# Exploring a minibinder for ribosome hibernation promotion factor

Ribosome hibernation promotion factor helps bacteria keep idle ribosomes in storage. Our site is mostly strand, including R4, Y36 to Q39, K54, H56 and G60 to V62, with D58 and T59 in a loop.

Target: MSVRVSGKHMEIGDSFRVRIGEQIEQAVTKYFDGGYSSQVTVEKSGSRFSADCKLHLDTGVVLQANGQANEPQSAFDAASERIEKRLRRYKRKLKDHHNGNGQNSTEVAYRVMDSVPFEDEEVPDDYAPTIVAETTKQLRTMSVANAVMALDMTDEPVLMFRSPGKDDLNIVYRRNDGNIGWIDAANIKA

Starting binder: PSAEEVADILWRLTNEAEPRIRRRFGDLGFQRFSRRFYLSIRRVERGEDPDRVLREFERVLARWN

Predicted complex (target, then binder):
Amino acid sequence: MSVRVSGKHMEIGDSFRVRIGEQIEQAVTKYFDGGYSSQVTVEKSGSRFSADCKLHLDTGVVLQANGQANEPQSAFDAASERIEKRLRRYKRKLKDHHNGNGQNSTEVAYRVMDSVPFEDEEVPDDYAPTIVAETTKQLRTMSVANAVMALDMTDEPVLMFRSPGKDDLNIVYRRNDGNIGWIDAANIKA
Amino acid sequence: PSAEEVADILWRLTNEAEPRIRRRFGDLGFQRFSRRFYLSIRRVERGEDPDRVLREFERVLARWN
Repeated sequence: MSVRVSGKHMEIGDSFRVRIGEQIEQAVTKYFDGGYSSQVTVEKSGSRFSADCKLHLDTGVVLQANGQANEPQSAFDAASERIEKRLRRYKRKLKDHHNGNGQNSTEVAYRVMDSVPFEDEEVPDDYAPTIVAETTKQLRTMSVANAVMALDMTDEPVLMFRSPGKDDLNIVYRRNDGNIGWIDAANIKA
Repeated sequence: PSAEEVADILWRLTNEAEPRIRRRFGDLGFQRFSRRFYLSIRRVERGEDPDRVLREFERVLARWN
């Protein structure tokens, strides 16, 4: 994760650059557990300074704030404060969405098992796969269109989700031919 | 070009495209594009070939014209 700092019509000293990076990192990690990338530009215009903080979260969310002052550090402090307020609002929105979507989002068990090692050997009569990790994943409610888009944005091969308004299970996945498969459980009859 | 130079180019291209993408595809559209930008930055940071990352990002960006 990186904070890139640049000056426009001015140079950015090493100590200021370090302070900017540390302050952005501290603000982001207070409210957000994921990855981010940030660009901070401090511009001198006559006797005034402006700082523009732009923040791309790994979710695709973009936060931006500007600050102005008669000193470059003060301009950044103003922008940084506004970024932190927006990060706090973003965290609240996620909590409200999670609480409101708690009826539409369920935790499910996710277990990782070791691979089958028997390409050139007989499978033992007592073979049982070993669970090597356990955690949870969120089972979200979304449209098929949104699920396909979500799948496209990850390295994961498969995504399970529920239909809006129905409690049906669905799976979308990448096929070997590059197309997307959709397993639609809406018509399970047994 | 170096990893640092490509990261600068990715940022510049994204910043230059943002108003157009927001106008044509809305704020949600730019959010979707922003995730592709973020992933490209991470690929460069992980040490993938910077030229390859840039070429692939330019192809992605072209779909948002």

The binder has 65 residues in three helices and meets the target mainly through the first two. All structures and binding changes here are computed predictions, not observations. Each step makes substitutions in the best binder so far, the incumbent, and is compared with it.

## Y38E

Problem: Is the effect of Y38E on affinity positive, negative, or null?

Solution: Strongly negative, the model predicts. The helix 2 tyrosine lies against target G35, Y36, S37 and D58. Glutamate hydrogen-bonds to S37 but puts a negative charge beside D58, which may outweigh that gain. The starting design remains the incumbent.

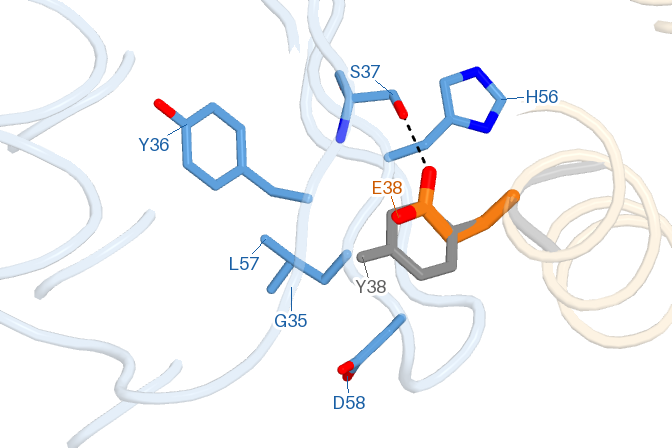
Y38E near target Y36, S37 and D58, with the old side chain gray, the new one orange and target residues blue. These views use one predicted model apiece and draw its polar contacts as dashes; the text counts only contacts that most of the models share.

## Q31S

Problem: Suppose we introduce Q31S. What happens to binding?

Solution: Predicted binding increases. On helix 2, glutamine rests on target G60 and V61, whereas serine hydrogen-bonds to the G60 backbone, a bond that binder S34 gives up. A short polar side chain plausibly suits this exposed backbone. Q31S joins the incumbent.

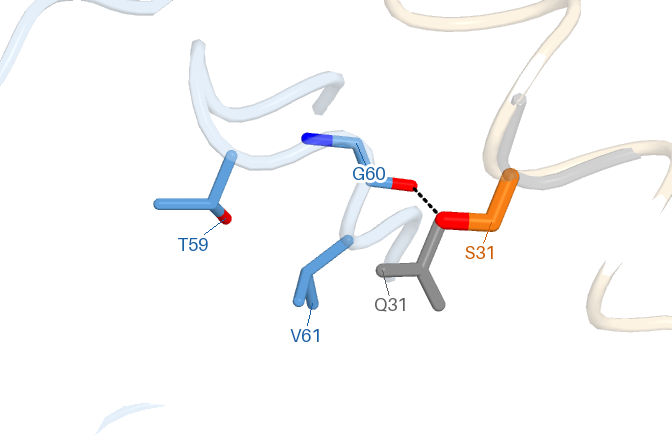
Q31S beside target T59, G60 and V61.

## E4A, T14F and R35E

Problem: Would E4A, T14F and R35E together make a stronger or weaker binder?

Solution: Much weaker in the prediction, with no reliable pose. In the incumbent, helix 1's E4 forms a salt bridge with target R4 and T14 grazes H56, while helix 2's R35 lies on T59 and G60. Losing the bridge may hurt, but blame cannot be apportioned.

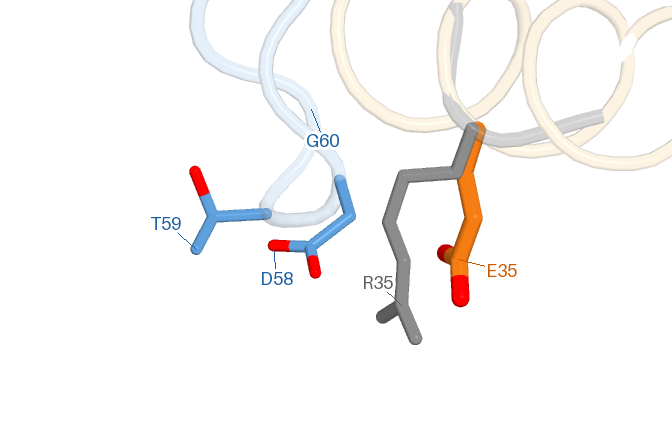
R35E overlaid on the incumbent's pose, near target D58, T59 and G60.

## R24L, L28R and R42Q

Problem: After R24L, L28R and R42Q, does binding go down?

Solution: No, it is predicted to stay about level. None of the original residues, R24 on helix 1 or L28 and R42 on helix 2, has a steady target contact. The new R28 and Q42 only brush target D152 and Y36, respectively. The incumbent stays.

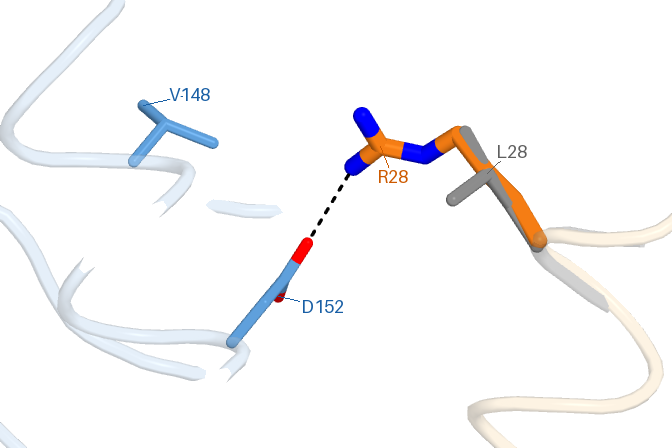
L28R near target V148 and D152.

## N15S

Problem: Is N15S likely to reinforce the interaction?

Solution: No, it is predicted to undermine it badly. This helix 1 asparagine hydrogen-bonds to target Q39, while serine makes no lasting contact. Serine is polar too, but probably too short to reach.

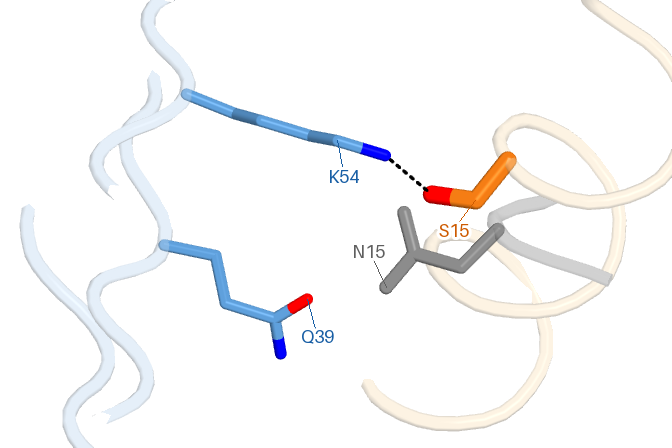
N15S with target Q39 and K54.

## F25L

Problem: Does F25L have a positive, negative, or null effect on affinity?

Solution: Roughly null, as computed. Neither hydrophobic side chain at this helix 1 position touches the target consistently, so the interface has little to gain or lose. We keep F25.

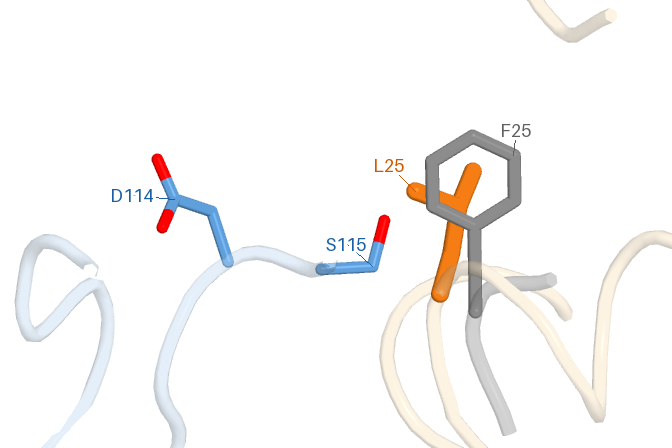
F25L with target D114 and S115.

## S34D, F37Y and R42Y

Problem: We introduce S34D, F37Y and R42Y. What happens to binding?

Solution: Predicted binding falls sharply, and the pose becomes uncertain. All three sit on helix 2. In the incumbent, S34 hydrogen-bonds to target H56, F37 packs against that histidine, and R42 has no steady partner. A new charge or hydroxyl may disturb the fit around H56, though no substitution is isolated.

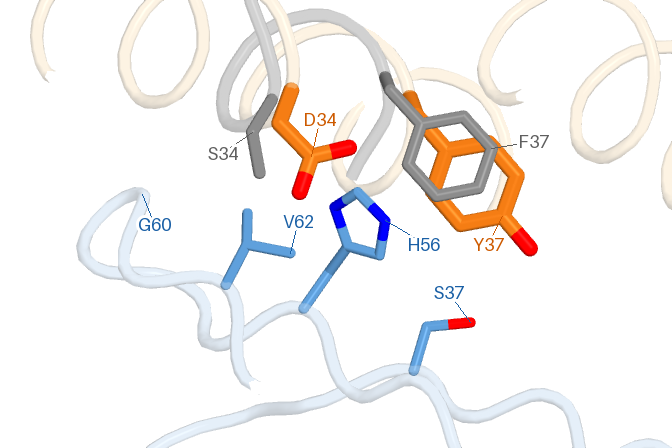
S34D and F37Y overlaid on the incumbent's pose, near target S37, H56, G60 and V62.

## Y38S

Problem: Would you call the binder stronger or weaker with Y38S?

Solution: Stronger, by the model's estimate. Serine gives up tyrosine's contacts with target G35 and Y36 but still touches D58. Binder R42 now hydrogen-bonds to S37 and forms a salt bridge with D58, although binder R35 comes close to the like-charged target R174.

Both Y38S and Y38E remove the ring, so charge may explain their difference: a small neutral residue makes room for R42 without repelling D58. Y38S is carried forward.

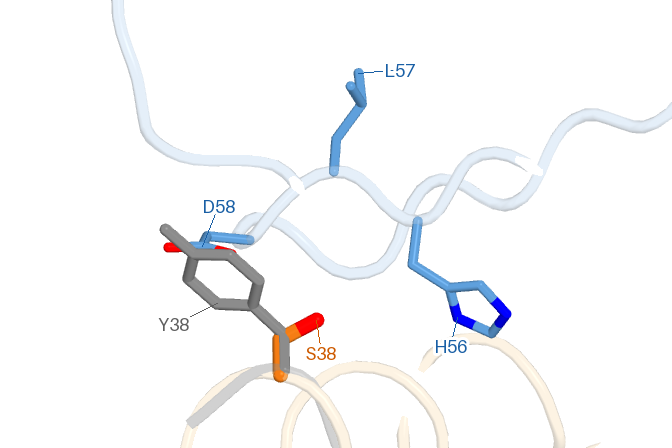
Y38S beside target H56, L57 and D58.

## R32D

Problem: Does binding drop after R32D?

Solution: No, it is expected to hold roughly steady. On helix 2, arginine contacts target G178, I180 and the like-charged R174. Aspartate instead hydrogen-bonds to the Q138 backbone and pairs with R140, in a shifted pose. The charges look better matched, but with no clear predicted gain, R32 stays.

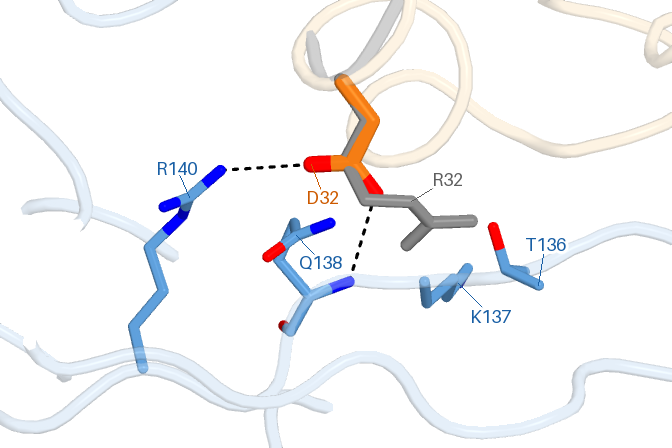
R32D near target T136, K137, Q138 and R140.

## E18I

Problem: Should we expect E18I to reinforce the interaction?

Solution: No, the model predicts a severe loss and finds no dependable pose. E18 on helix 1 forms a salt bridge with target K54. Isoleucine cannot, and would probably leave that lysine facing a nonpolar surface.

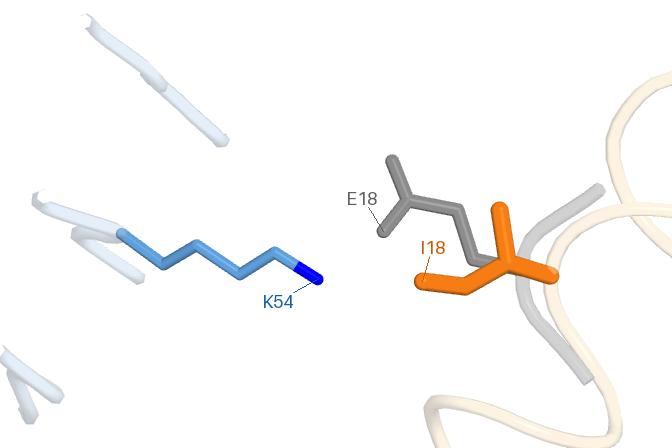
E18I overlaid on the incumbent's pose, beside target K54.

## E4W

Problem: Is E4W positive, negative, or null for affinity?

Solution: Heavily negative in the prediction, with no convincing pose. Tryptophan removes the charge that pairs this helix 1 position with target R4. As a lone substitution, it suggests that bulk cannot replace the salt bridge.

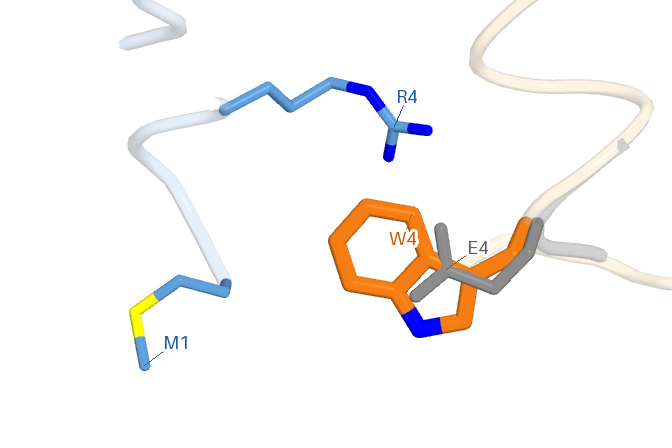
E4W overlaid on the incumbent's pose, near target M1 and R4.

## I41E

Problem: What happens to binding if we introduce I41E?

Solution: Modelled binding decreases greatly. Both side chains at this helix 2 position just skim target S37, and the pose shifts. The contacts do not explain the loss, though a charge may be unwelcome at a formerly hydrophobic position.

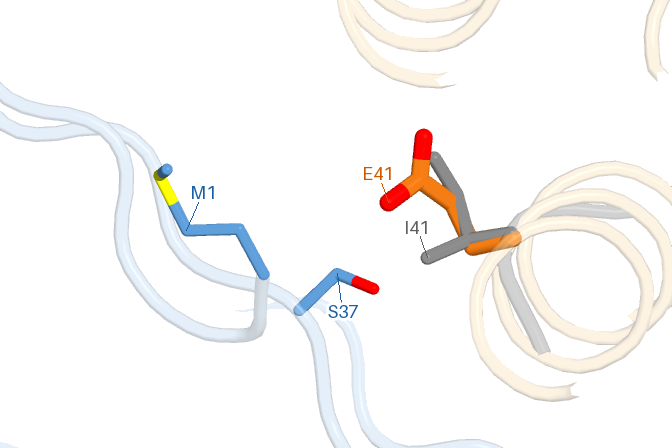
I41E near target M1 and S37.

## A7L, I41M and W64Y

Problem: Do A7L, I41M and W64Y together give a stronger or weaker binder?

Solution: Stronger, the model predicts. Position 7 on helix 1 grazes target R4 before and after, as position 41 does S37. On helix 3, position 64 loses a faint touch with G178. Binder R42 adds packing against D58, while binder W11 loses contact with R4. These small changes neither explain the gain nor single out a substitution. All three enter the incumbent.

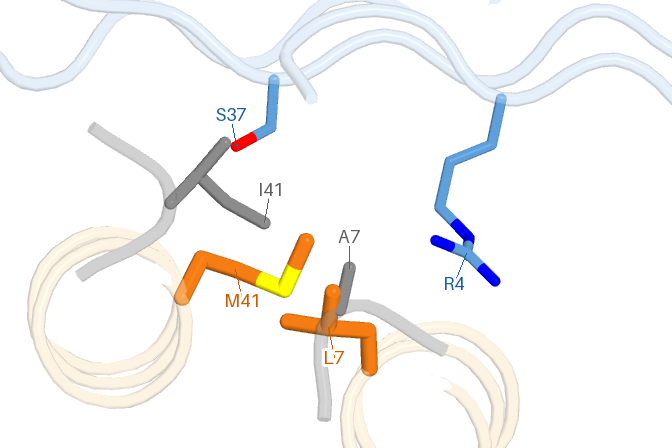
A7L and I41M with target R4 and S37.

## E4P, D8Q and T14Y

Problem: With E4P, D8Q and T14Y, does binding go down?

Solution: Yes, predicted binding drops steeply, and no pose is trustworthy. Helix 1 loses both acids that pair with target R4, a plausible cause. It also acquires a proline, which can distort a helix, and a large ring where T14 brushes H56.

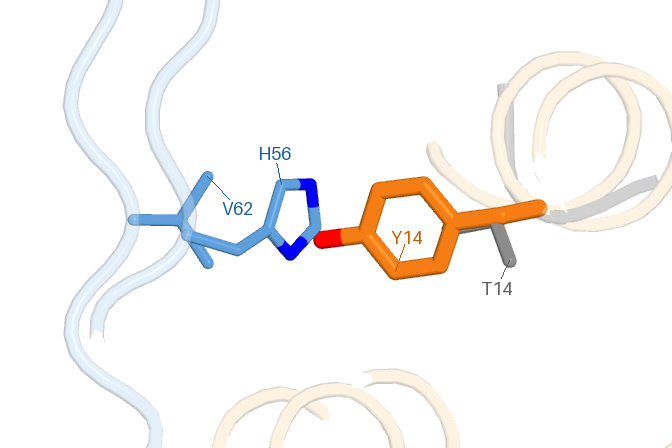
T14Y overlaid on the incumbent's pose, near target H56 and V62.

## N15L, F37Y and R63S

Problem: Are N15L, F37Y and R63S likely to reinforce the interaction?

Solution: No, they are predicted to weaken it greatly, leaving the pose unresolved. Leucine cannot make N15's hydrogen bonds to target Q39 and K54, which fits the N15S result. Yet F37Y also alters a ring that rests on H56, and may contribute. R63, on helix 3, has no regular target contact to lose.

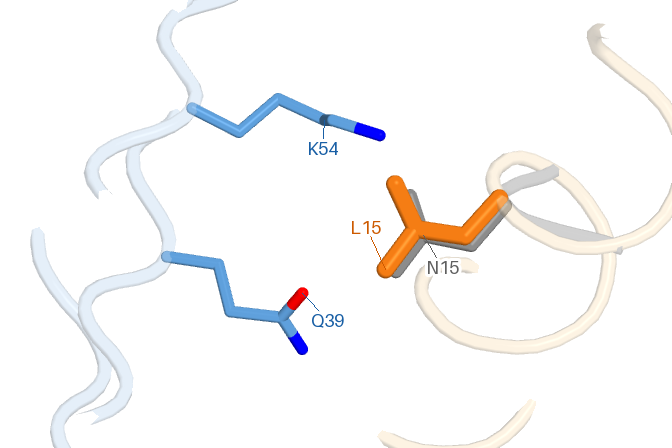
N15L overlaid on the incumbent's pose, beside target Q39 and K54.

## L7F, D8Q and E45K

Problem: Is the combined effect of L7F, D8Q and E45K positive, negative, or null?

Solution: Markedly negative, as computed, without a credible pose. In the incumbent, D8 pairs with target R4, L7 grazes it, and E45 on helix 2 brushes M1. Removing D8's charge is a suspect, but D8Q is never tested alone.

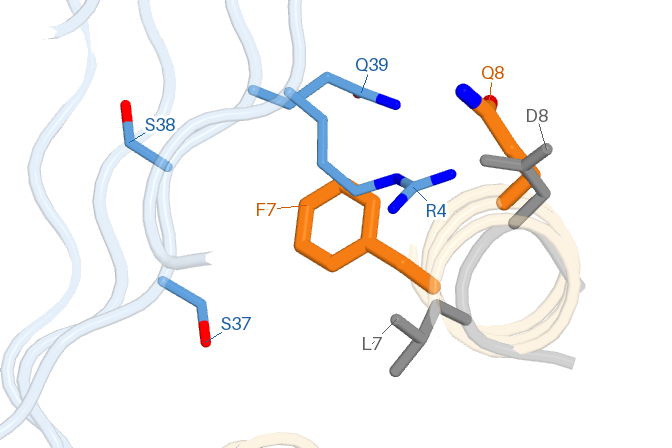
L7F and D8Q overlaid on the incumbent's pose, near target R4, S37, S38 and Q39.

## E4K, F30R and R35Q

Problem: If we introduce E4K, F30R and R35Q, what happens to binding?

Solution: Predicted binding decreases substantially. The pose shifts, and K4 loses the bridge to target R4. On helix 2, F30 packs against H56 and V62, whereas arginine only skims V62. Q35 stays on T59 and G60 and adds a hydrogen bond to the T59 backbone. The lost bridge and aromatic packing may both matter.

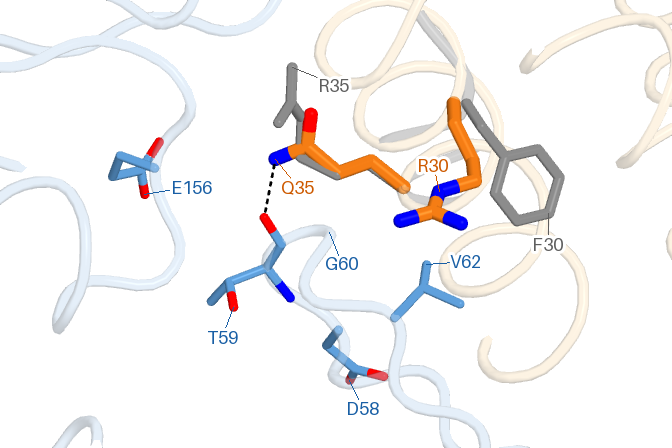
R35Q and F30R near target D58, T59, G60 and V62.

## What this target wants

The best design carries A7L, Q31S, Y38S, I41M and W64Y. It is predicted to bind far better than the start, with a confidently modelled interface.

Final binder: PSAEEVLDILWRLTNEAEPRIRRRFGDLGFSRFSRRFSLSMRRVERGEDPDRVLREFERVLARYN

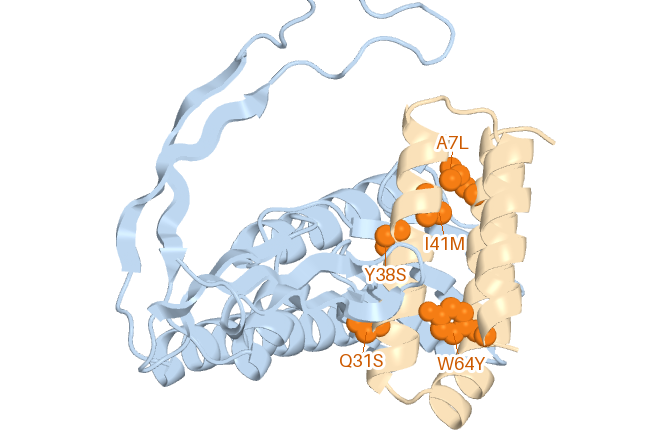
The final complex, with the target pale blue, the binder pale orange and side chains that differ from the start as orange spheres.

On helix 1, the predictions favor acids at 4 and 8 facing target R4, and an asparagine at 15 reaching Q39 and K54. They also favor keeping E18, although its bridge to K54 is not a steady feature of the final model. Binder W11, F30 and F37 supply aromatic packing around target H56, and S34 hydrogen-bonds to it; none of these four is tested alone.

On helix 2, the predictions favor small neutral polar residues at 31, against the target's G60 backbone, and at 38, where serine appears to let binder R42 reach S37 and D58. They disfavor glutamate at 38 or 41, shortening N15, and replacing E4 or E18 with a hydrophobic residue.